# Fitting an antibody to a charged face of a PIN domain

How does an antibody grip a surface where charged and greasy side chains lie side by side? The site on this target, a PIN domain-containing protein from Candidatus Methanosuratincola, mixes arginines, acids and glutamines with leucines and isoleucines, across helices and a short strand. Covering the nonpolar groups is favorable, but polar groups stripped of water need new partners.

The target sequence is: MALSSDSRRLVILDTNILIYSASKPFNLESEMRQIGFTQIVVPSFVLDELQCIGRGADKRGRFARLAIRIAQGFIRLDAHVEGSDVDEKILRLAKEKRCAVATADSALRRRLISDGIRVLLLKDRRIIDATE

The starting antibody variable domains are: VH: EVQLQQSGAELVKPGASVKLSCKASGYTFKYQNLYWVKQRPGQGPEWIGEIIHQIDEIKFNEKFKSKATLTVDKSSSTAYIQLSSLTSEDSAVYYCSSLYAFFYPPRLLSYWGQGTTLTVSS VL: DVVMTQTPKFLLVSAGDRVTITCKASQSIYNNLAWYQQKPGQSPKLLIYYADHRATGVPDRFTGSGYGTDFTFTISAVQAEDLAVYFCQQSHSVPLTFGGGTKLEIK

Computed backbone of the complex, before any changes:
Amino acid sequence: MALSSDSRRLVILDTNILIYSASKPFNLESEMRQIGFTQIVVPSFVLDELQCIGRGADKRGRFARLAIRIAQGFIRLDAHVEGSDVDEKILRLAKEKRCAVATADSALRRRLISDGIRVLLLKDRRIIDATE
Amino acid sequence: EVQLQQSGAELVKPGASVKLSCKASGYTFKYQNLYWVKQRPGQGPEWIGEIIHQIDEIKFNEKFKSKATLTVDKSSSTAYIQLSSLTSEDSAVYYCSSLYAFFYPPRLLSYWGQGTTLTVSS
Amino acid sequence: DVVMTQTPKFLLVSAGDRVTITCKASQSIYNNLAWYQQKPGQSPKLLIYYADHRATGVPDRFTGSGYGTDFTFTISAVQAEDLAVYFCQQSHSVPLTFGGGTKLEIK
């Protein structure tokens, strides 16, 4: 089974947008589909980061575990990309797939834009195309 | 590749309990879920629940919450469903199912065990 | 829960006929719909996902369409080996729910 050939309908989620979705009354899938994204992807290294956070007994750990449950509704990709951290891996994966990234992280957004990658910003329950 | 081998047919009396098994080959995919499905003759399948291995959580269809218990023995890569207080309504074929890895859409049942026929009769 | 209403329950056709099966969802599921084939004595087999994408190895005569609540599955020219029960499944939300099935028989 392969991804759709139309990468303009494909978006990669970072860890923080999933945690945000778990902590707020917000339907991430509905928002993404309304703006034309039909393939919403969670990379394996994002799931690994969520699992690590989810071992904690605090609120952030509980939201990370809920985020993994939310991720069950999205495409989970076993991604093997090099990188020193999750942000670098997201950057490399987005370049490889020639697809958008949804993030709440200003630093990652700037790096993605500088590499010509379309960025969707989740802020206050709204999705903004932050490359325009 | 995941292969799912289920236990053999069961004939049981009303009121009894039964435990059905599903042995997975290649059950090393931590991102995979295991599903259980009930199918009575002439009816559409019913989703009983899922095991989310990544977080060791079990989610039930509320319809089956008091009827079924789902467990996993990770050392043998075997999942179990225990059905209690059996009635004729529990007579069905029970399937385990899983999503084969790598870039499948979510919540698809792409691999199925061969099914276990449960017959509850007096 | 999302209720899936599948019609017809039964079809008797000749080889080469066009078959159309429908599923209606009780609420929008976007394109999160799958179609399965279950031949006699066998486990279900995934044919279509995302309403209109064929799974690997599925012949071209099997097609799907739809979005939202109304979905259609078509076999363009039925062959003898297509004798099976067909059912849809919504993958939008848990609990996952299925149509009641369509038994296809061939004269």

The structures and binding outcomes here are all computed predictions, not measurements. Numbering runs sequentially along each chain. Antibody residues are marked heavy or light, and all others belong to the target. Each design mutates the template, meaning the best design so far, and is compared with it.

## 1. Heavy N33L

What happens when an amide in CDR-H1 becomes a hydrocarbon of similar size? Heavy N33L is expected to reduce affinity, so the template stays as it is.

The asparagine hydrogen-bonds to Q72 on a target helix, which a leucine side chain cannot do. The mutant has no reliably modelled position on the target, so the lost bond is only a likely explanation.

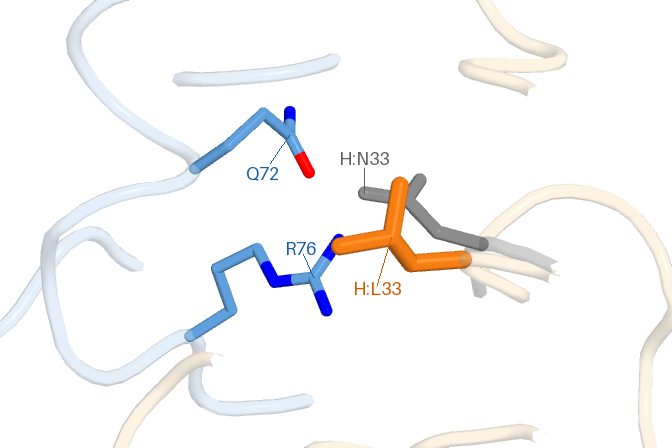
Heavy N33L near Q72 and R76, with the old side chain in gray, the new one in orange and target residues in blue. Dashes in these pictures mark polar contacts in a single prediction; the description keeps to bonds found in a majority of the models.

## 2. Heavy Q32E

What about putting a negative charge next door? With heavy Q32E, computed binding goes up, and this design becomes the template.

Neither glutamine nor glutamate keeps a steady contact with the target, so the contacts do not explain the gain. An effect on loop shape or on longer-range electrostatics is possible.

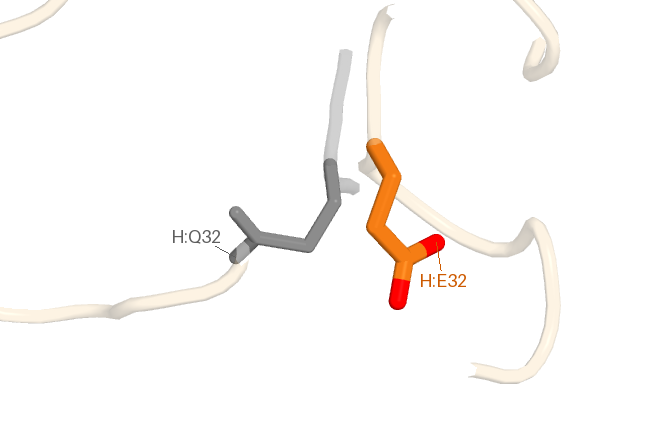
Heavy Q32E, with no target residue close enough to be drawn.

## 3. Light Y30A

How does CDR-L1 respond when a tyrosine is trimmed to a methyl group? Light Y30A brings a large predicted loss and is dropped.

The tyrosine lies against R33 on a target helix. Aromatic rings suit arginine, offering a broad face to its flat, charged tip and its hydrocarbon stem. Alanine presumably cannot replace that surface, although the mutant complex is too uncertain to inspect.

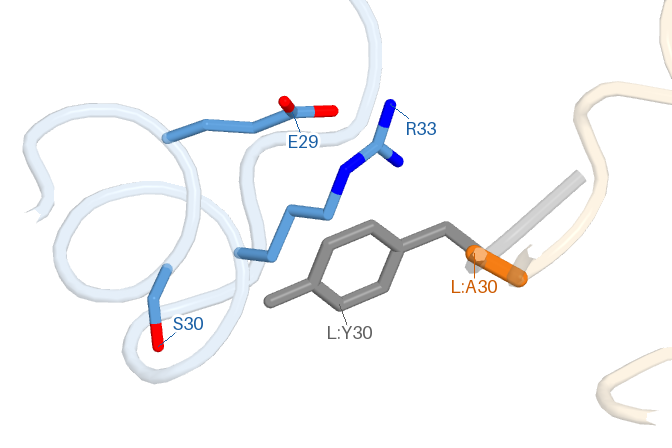
Light Y30A beside target residues E29, S30 and R33.

## 4. Heavy I52N

Does a polar side chain suit this position in CDR-H2? Heavy I52N is expected to hurt badly, and the isoleucine stays.

Heavy I52 packs against Q72. An asparagine could in principle pair with that glutamine, but no dependable binding arrangement emerges. The inference is that this position supplies close nonpolar packing, even though its partner is polar.

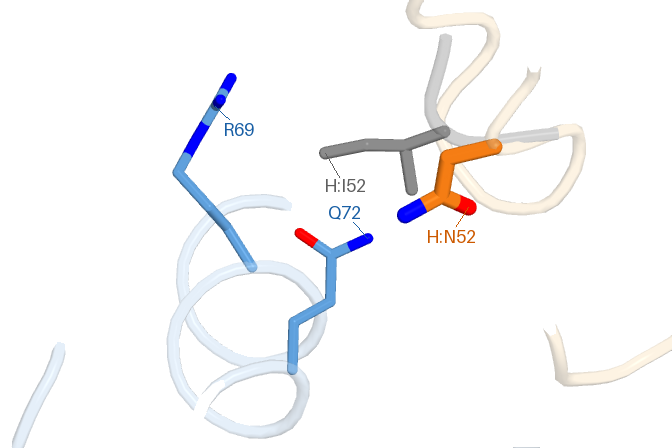
Heavy I52N with target residues R69 and Q72.

## 5. Heavy Y31V

Can a compact, branched side chain stand in for a ring in CDR-H1? Computed binding goes down sharply with heavy Y31V, leaving the template unchanged.

The tyrosine packs on S44 and L47 and hydrogen-bonds to D48, while its backbone bonds to R76. Valine has neither the reach nor the hydroxyl. Both may matter, but the model cannot place this mutant with confidence, and one substitution does not separate them.

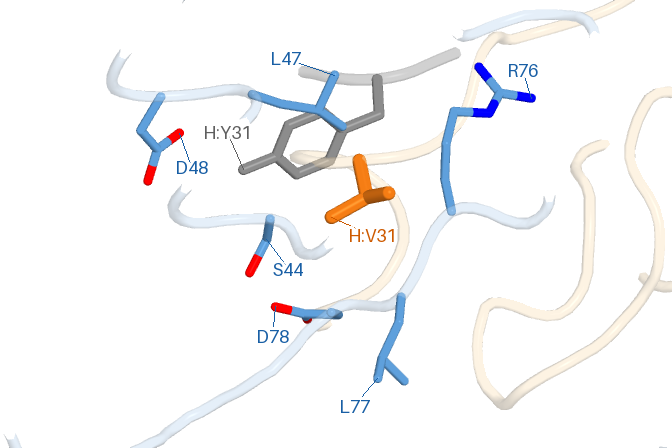
Heavy Y31V among target residues S44, L47, D48 and R76.

## 6. Light Y30N

How does an amide fare in place of the CDR-L1 tyrosine? Light Y30N is a predicted loss, so it is set aside.

Asparagine can form hydrogen bonds but offers little surface to lay against R33, and the modelled docking is again uncertain. Taken with alanine, this suggests that a small side chain falls short here, whether polar or not.

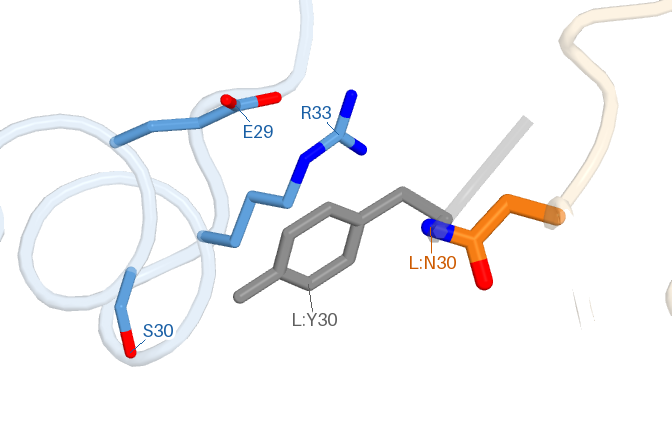
Light Y30N near E29, S30 and R33 of the target.

## 7. Heavy I55S

What if a different CDR-H2 isoleucine becomes a small alcohol? Heavy I55S is expected to reduce affinity greatly and is not carried forward.

Heavy I55 rests on I68, a hydrophobic pairing on the face of a target helix. Serine would probably leave I68 poorly covered, though no trustworthy structure of the mutant is available to show it.

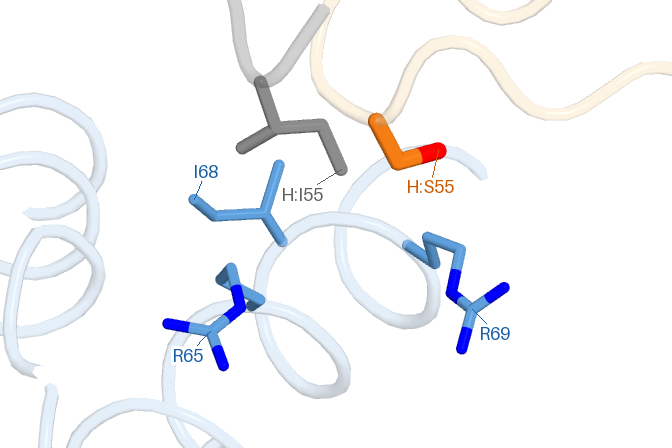
Heavy I55S with target residues R65, I68 and R69.

## 8. Heavy P106T

What follows from exchanging a rigid CDR-H3 proline for threonine? Heavy P106T leaves computed binding about level, and the template keeps its proline.

The proline packs on G73 and F74, where the target helix gives way to the strand. Threonine instead hydrogen-bonds to the backbone of Q72 and F74 and packs on Q72, as heavy R107 now does too. The new bonds may merely offset the lost packing and rigidity.

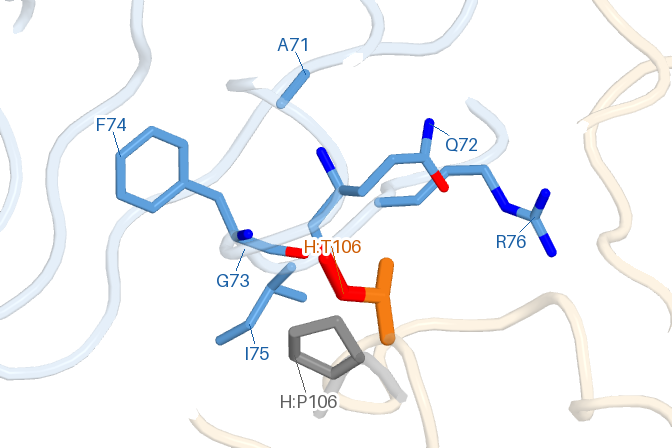
Heavy P106T beside the target stretch from A71 to R76.

## 9. Light Y30F

What does removing only the hydroxyl from the CDR-L1 tyrosine do? Light Y30F makes no appreciable difference to predicted affinity and is not adopted.

Phenylalanine still packs on R33 and also touches E29 and S30. Elsewhere, heavy I55 gains packing on R69, while heavy K59 comes near that same arginine, an unfavorable meeting of like charges. Set beside alanine and asparagine, this result points to the ring as the useful part of light Y30.

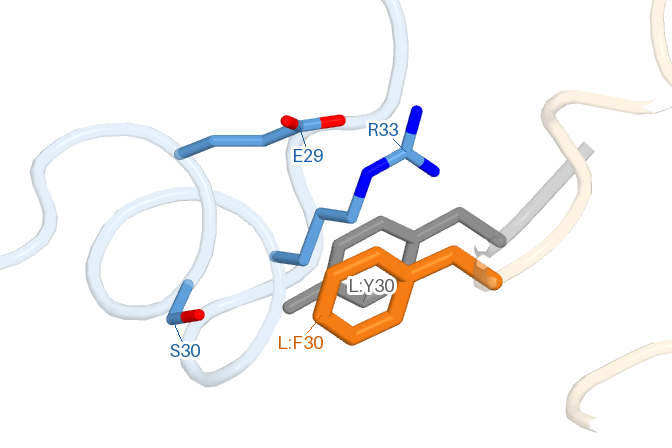
Light Y30F against target residues E29, S30 and R33.

## 10. Heavy R107K

Are two positive side chains interchangeable in CDR-H3? With heavy R107K, computed binding goes down, and the arginine is retained.

In the template, the arginine only grazes R69, Q72 and G73, and the lysine design has no well-defined fit. Such slight contacts hardly explain the loss. Arginine's broad guanidinium group may support the loop or the interface in a way that lysine's amine cannot.

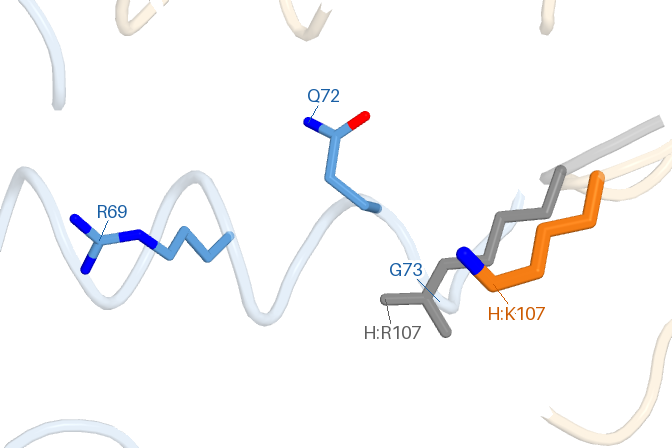
Heavy R107K near target residues R69, Q72 and G73.

## 11. Heavy R107L

And if that position carries no charge at all? Heavy R107L gives a steep predicted loss, so the template stands.

Here too, the way the antibody sits is unresolved. Leucine gives up the charge, length and hydrogen bonding with which arginine approaches the end of the helix. Since lysine falls less far, charge may supply part of the benefit and arginine's shape the rest.

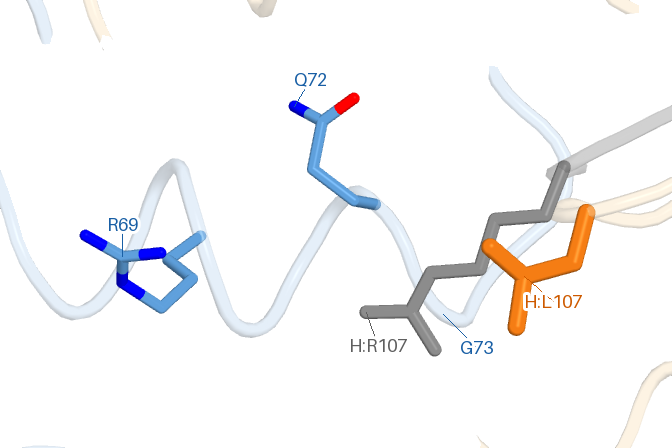
Heavy R107L with R69, Q72 and G73 of the target.

## 12. Heavy P106G

What happens with no side chain where the CDR-H3 proline sits? Heavy P106G is expected to enhance affinity greatly, and it joins heavy Q32E in the new template.

In place of proline's packing on G73 and F74, glycine makes a backbone-to-backbone hydrogen bond with F74, and its backbone also bonds to R76. Threonine frees the backbone NH as well without a predicted gain, so glycine's small size and flexibility probably let the loop settle against the strand.

The effects spread. Heavy E50 gains a salt bridge with R69, heavy I52 packs on R69, and heavy E57 packs on R65. Meanwhile, heavy Y31 loses its packing on S44 and its backbone bond to R76.

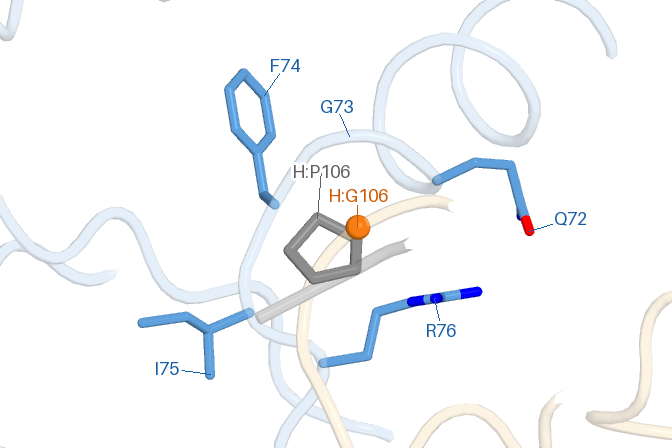
Heavy P106G alongside the target segment from Q72 to R76.

## 13. Heavy N33L

How does the CDR-H1 leucine behave on the current template? This time heavy N33L is expected to hurt severely, and the asparagine remains.

Leucine packs on Q72 where asparagine hydrogen-bonds to it. Heavy Y31 adds packing on S44 and D48, and heavy E57 on R69. However, heavy E50 loses its salt bridge to R69, and heavy E57 loses both its salt bridge and its packing with R65. The bond to Q72 seems to help align these charge pairs, and the extra packing does not appear to compensate.

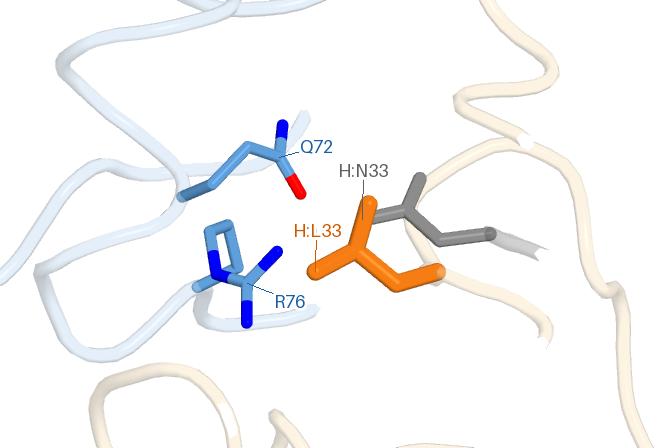
Heavy N33L with target residues Q72 and R76.

## 14. Light N31D

What does turning a CDR-L1 amide into an acid accomplish? Predicted affinity holds steady with light N31D, so the template is unchanged.

The asparagine's hydrogen bond to R33 becomes a salt bridge. Opposite charges attract, but aspartate also costs more to pull out of water, and the two effects may cancel.

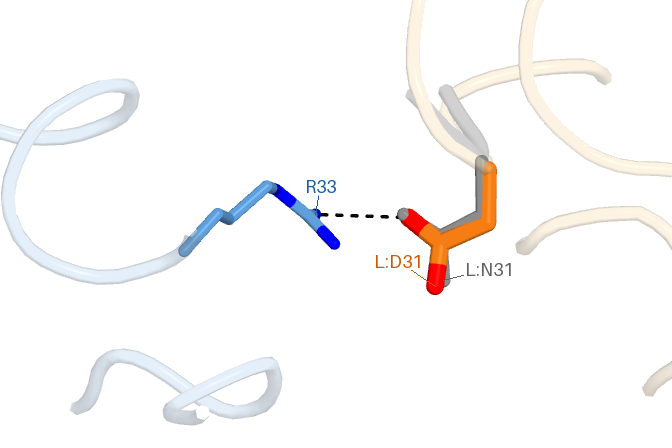
Light N31D next to target residue R33.

## 15. Heavy F103R

How does arginine do in place of a CDR-H3 phenylalanine? Heavy F103R is expected to reduce affinity and is left out.

In this template, the phenylalanine only brushes M1, and arginine makes similarly faint contact with M1 and A2. These contacts do not account for the loss, though the ring may help organize its own loop.

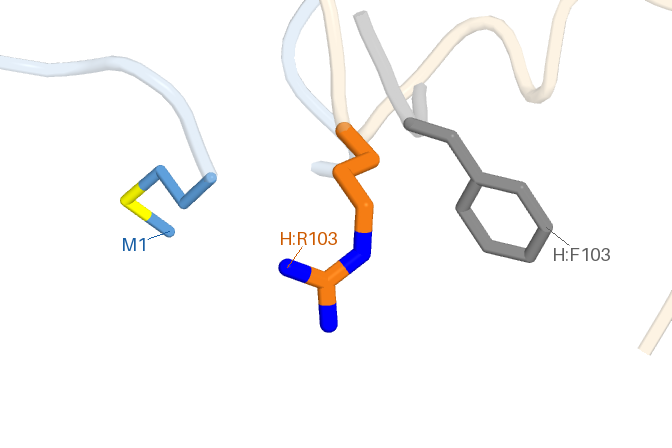
Heavy F103R near target residue M1.

## What this target wants

The best design overall is heavy Q32E/P106G, with a confidently modelled interface and a large predicted gain over the start.

Its sequence is: VH: EVQLQQSGAELVKPGASVKLSCKASGYTFKYENLYWVKQRPGQGPEWIGEIIHQIDEIKFNEKFKSKATLTVDKSSSTAYIQLSSLTSEDSAVYYCSSLYAFFYPGRLLSYWGQGTTLTVSS VL: DVVMTQTPKFLLVSAGDRVTITCKASQSIYNNLAWYQQKPGQSPKLLIYYADHRATGVPDRFTGSGYGTDFTFTISAVQAEDLAVYFCQQSHSVPLTFGGGTKLEIK

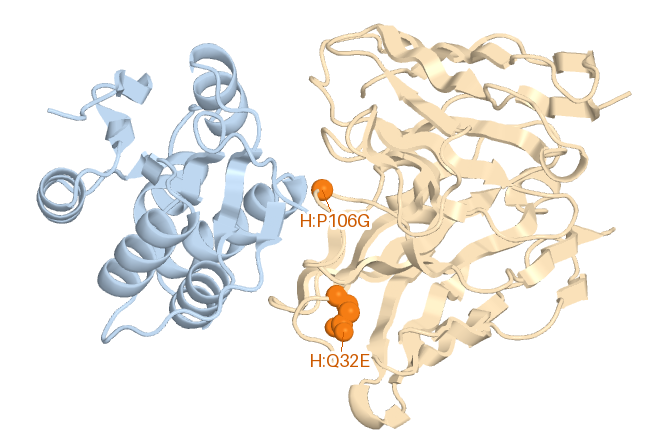
The final complex, with the target in pale blue, the antibody in pale orange and side chains that differ from the start as orange spheres.

Along the target helices, the predictions favor a mixture of packing and polar pairing. They call for nonpolar bulk at heavy I52 and heavy I55, covering R65, I68, R69 and Q72, and for an amide at heavy N33 to bond with Q72. Tyrosine at heavy 31 serves D48. Against R33, light 30 needs an aromatic ring, with or without a hydroxyl, while light 31 accepts an amide or an acid.

Near the strand, they favor glycine at heavy 106, whose backbone meets F74 and R76, followed by arginine at heavy 107, which now packs on Q72 and bonds to the backbone of R69. Glutamate at heavy 32 and phenylalanine at heavy 103 are preferred for reasons the contacts do not reveal.

Other modelled contacts are untested by mutation. Heavy E50 and heavy E57 pair with the helix arginines, heavy K30 pairs with D48, and heavy F102 packs across S44, L47 and R76 to D78.

The predictions argue against shrinking the interface rings, making the packing isoleucines polar, replacing heavy R107 with lysine or leucine, and trading the hydrogen bond to Q72 for hydrophobic contact.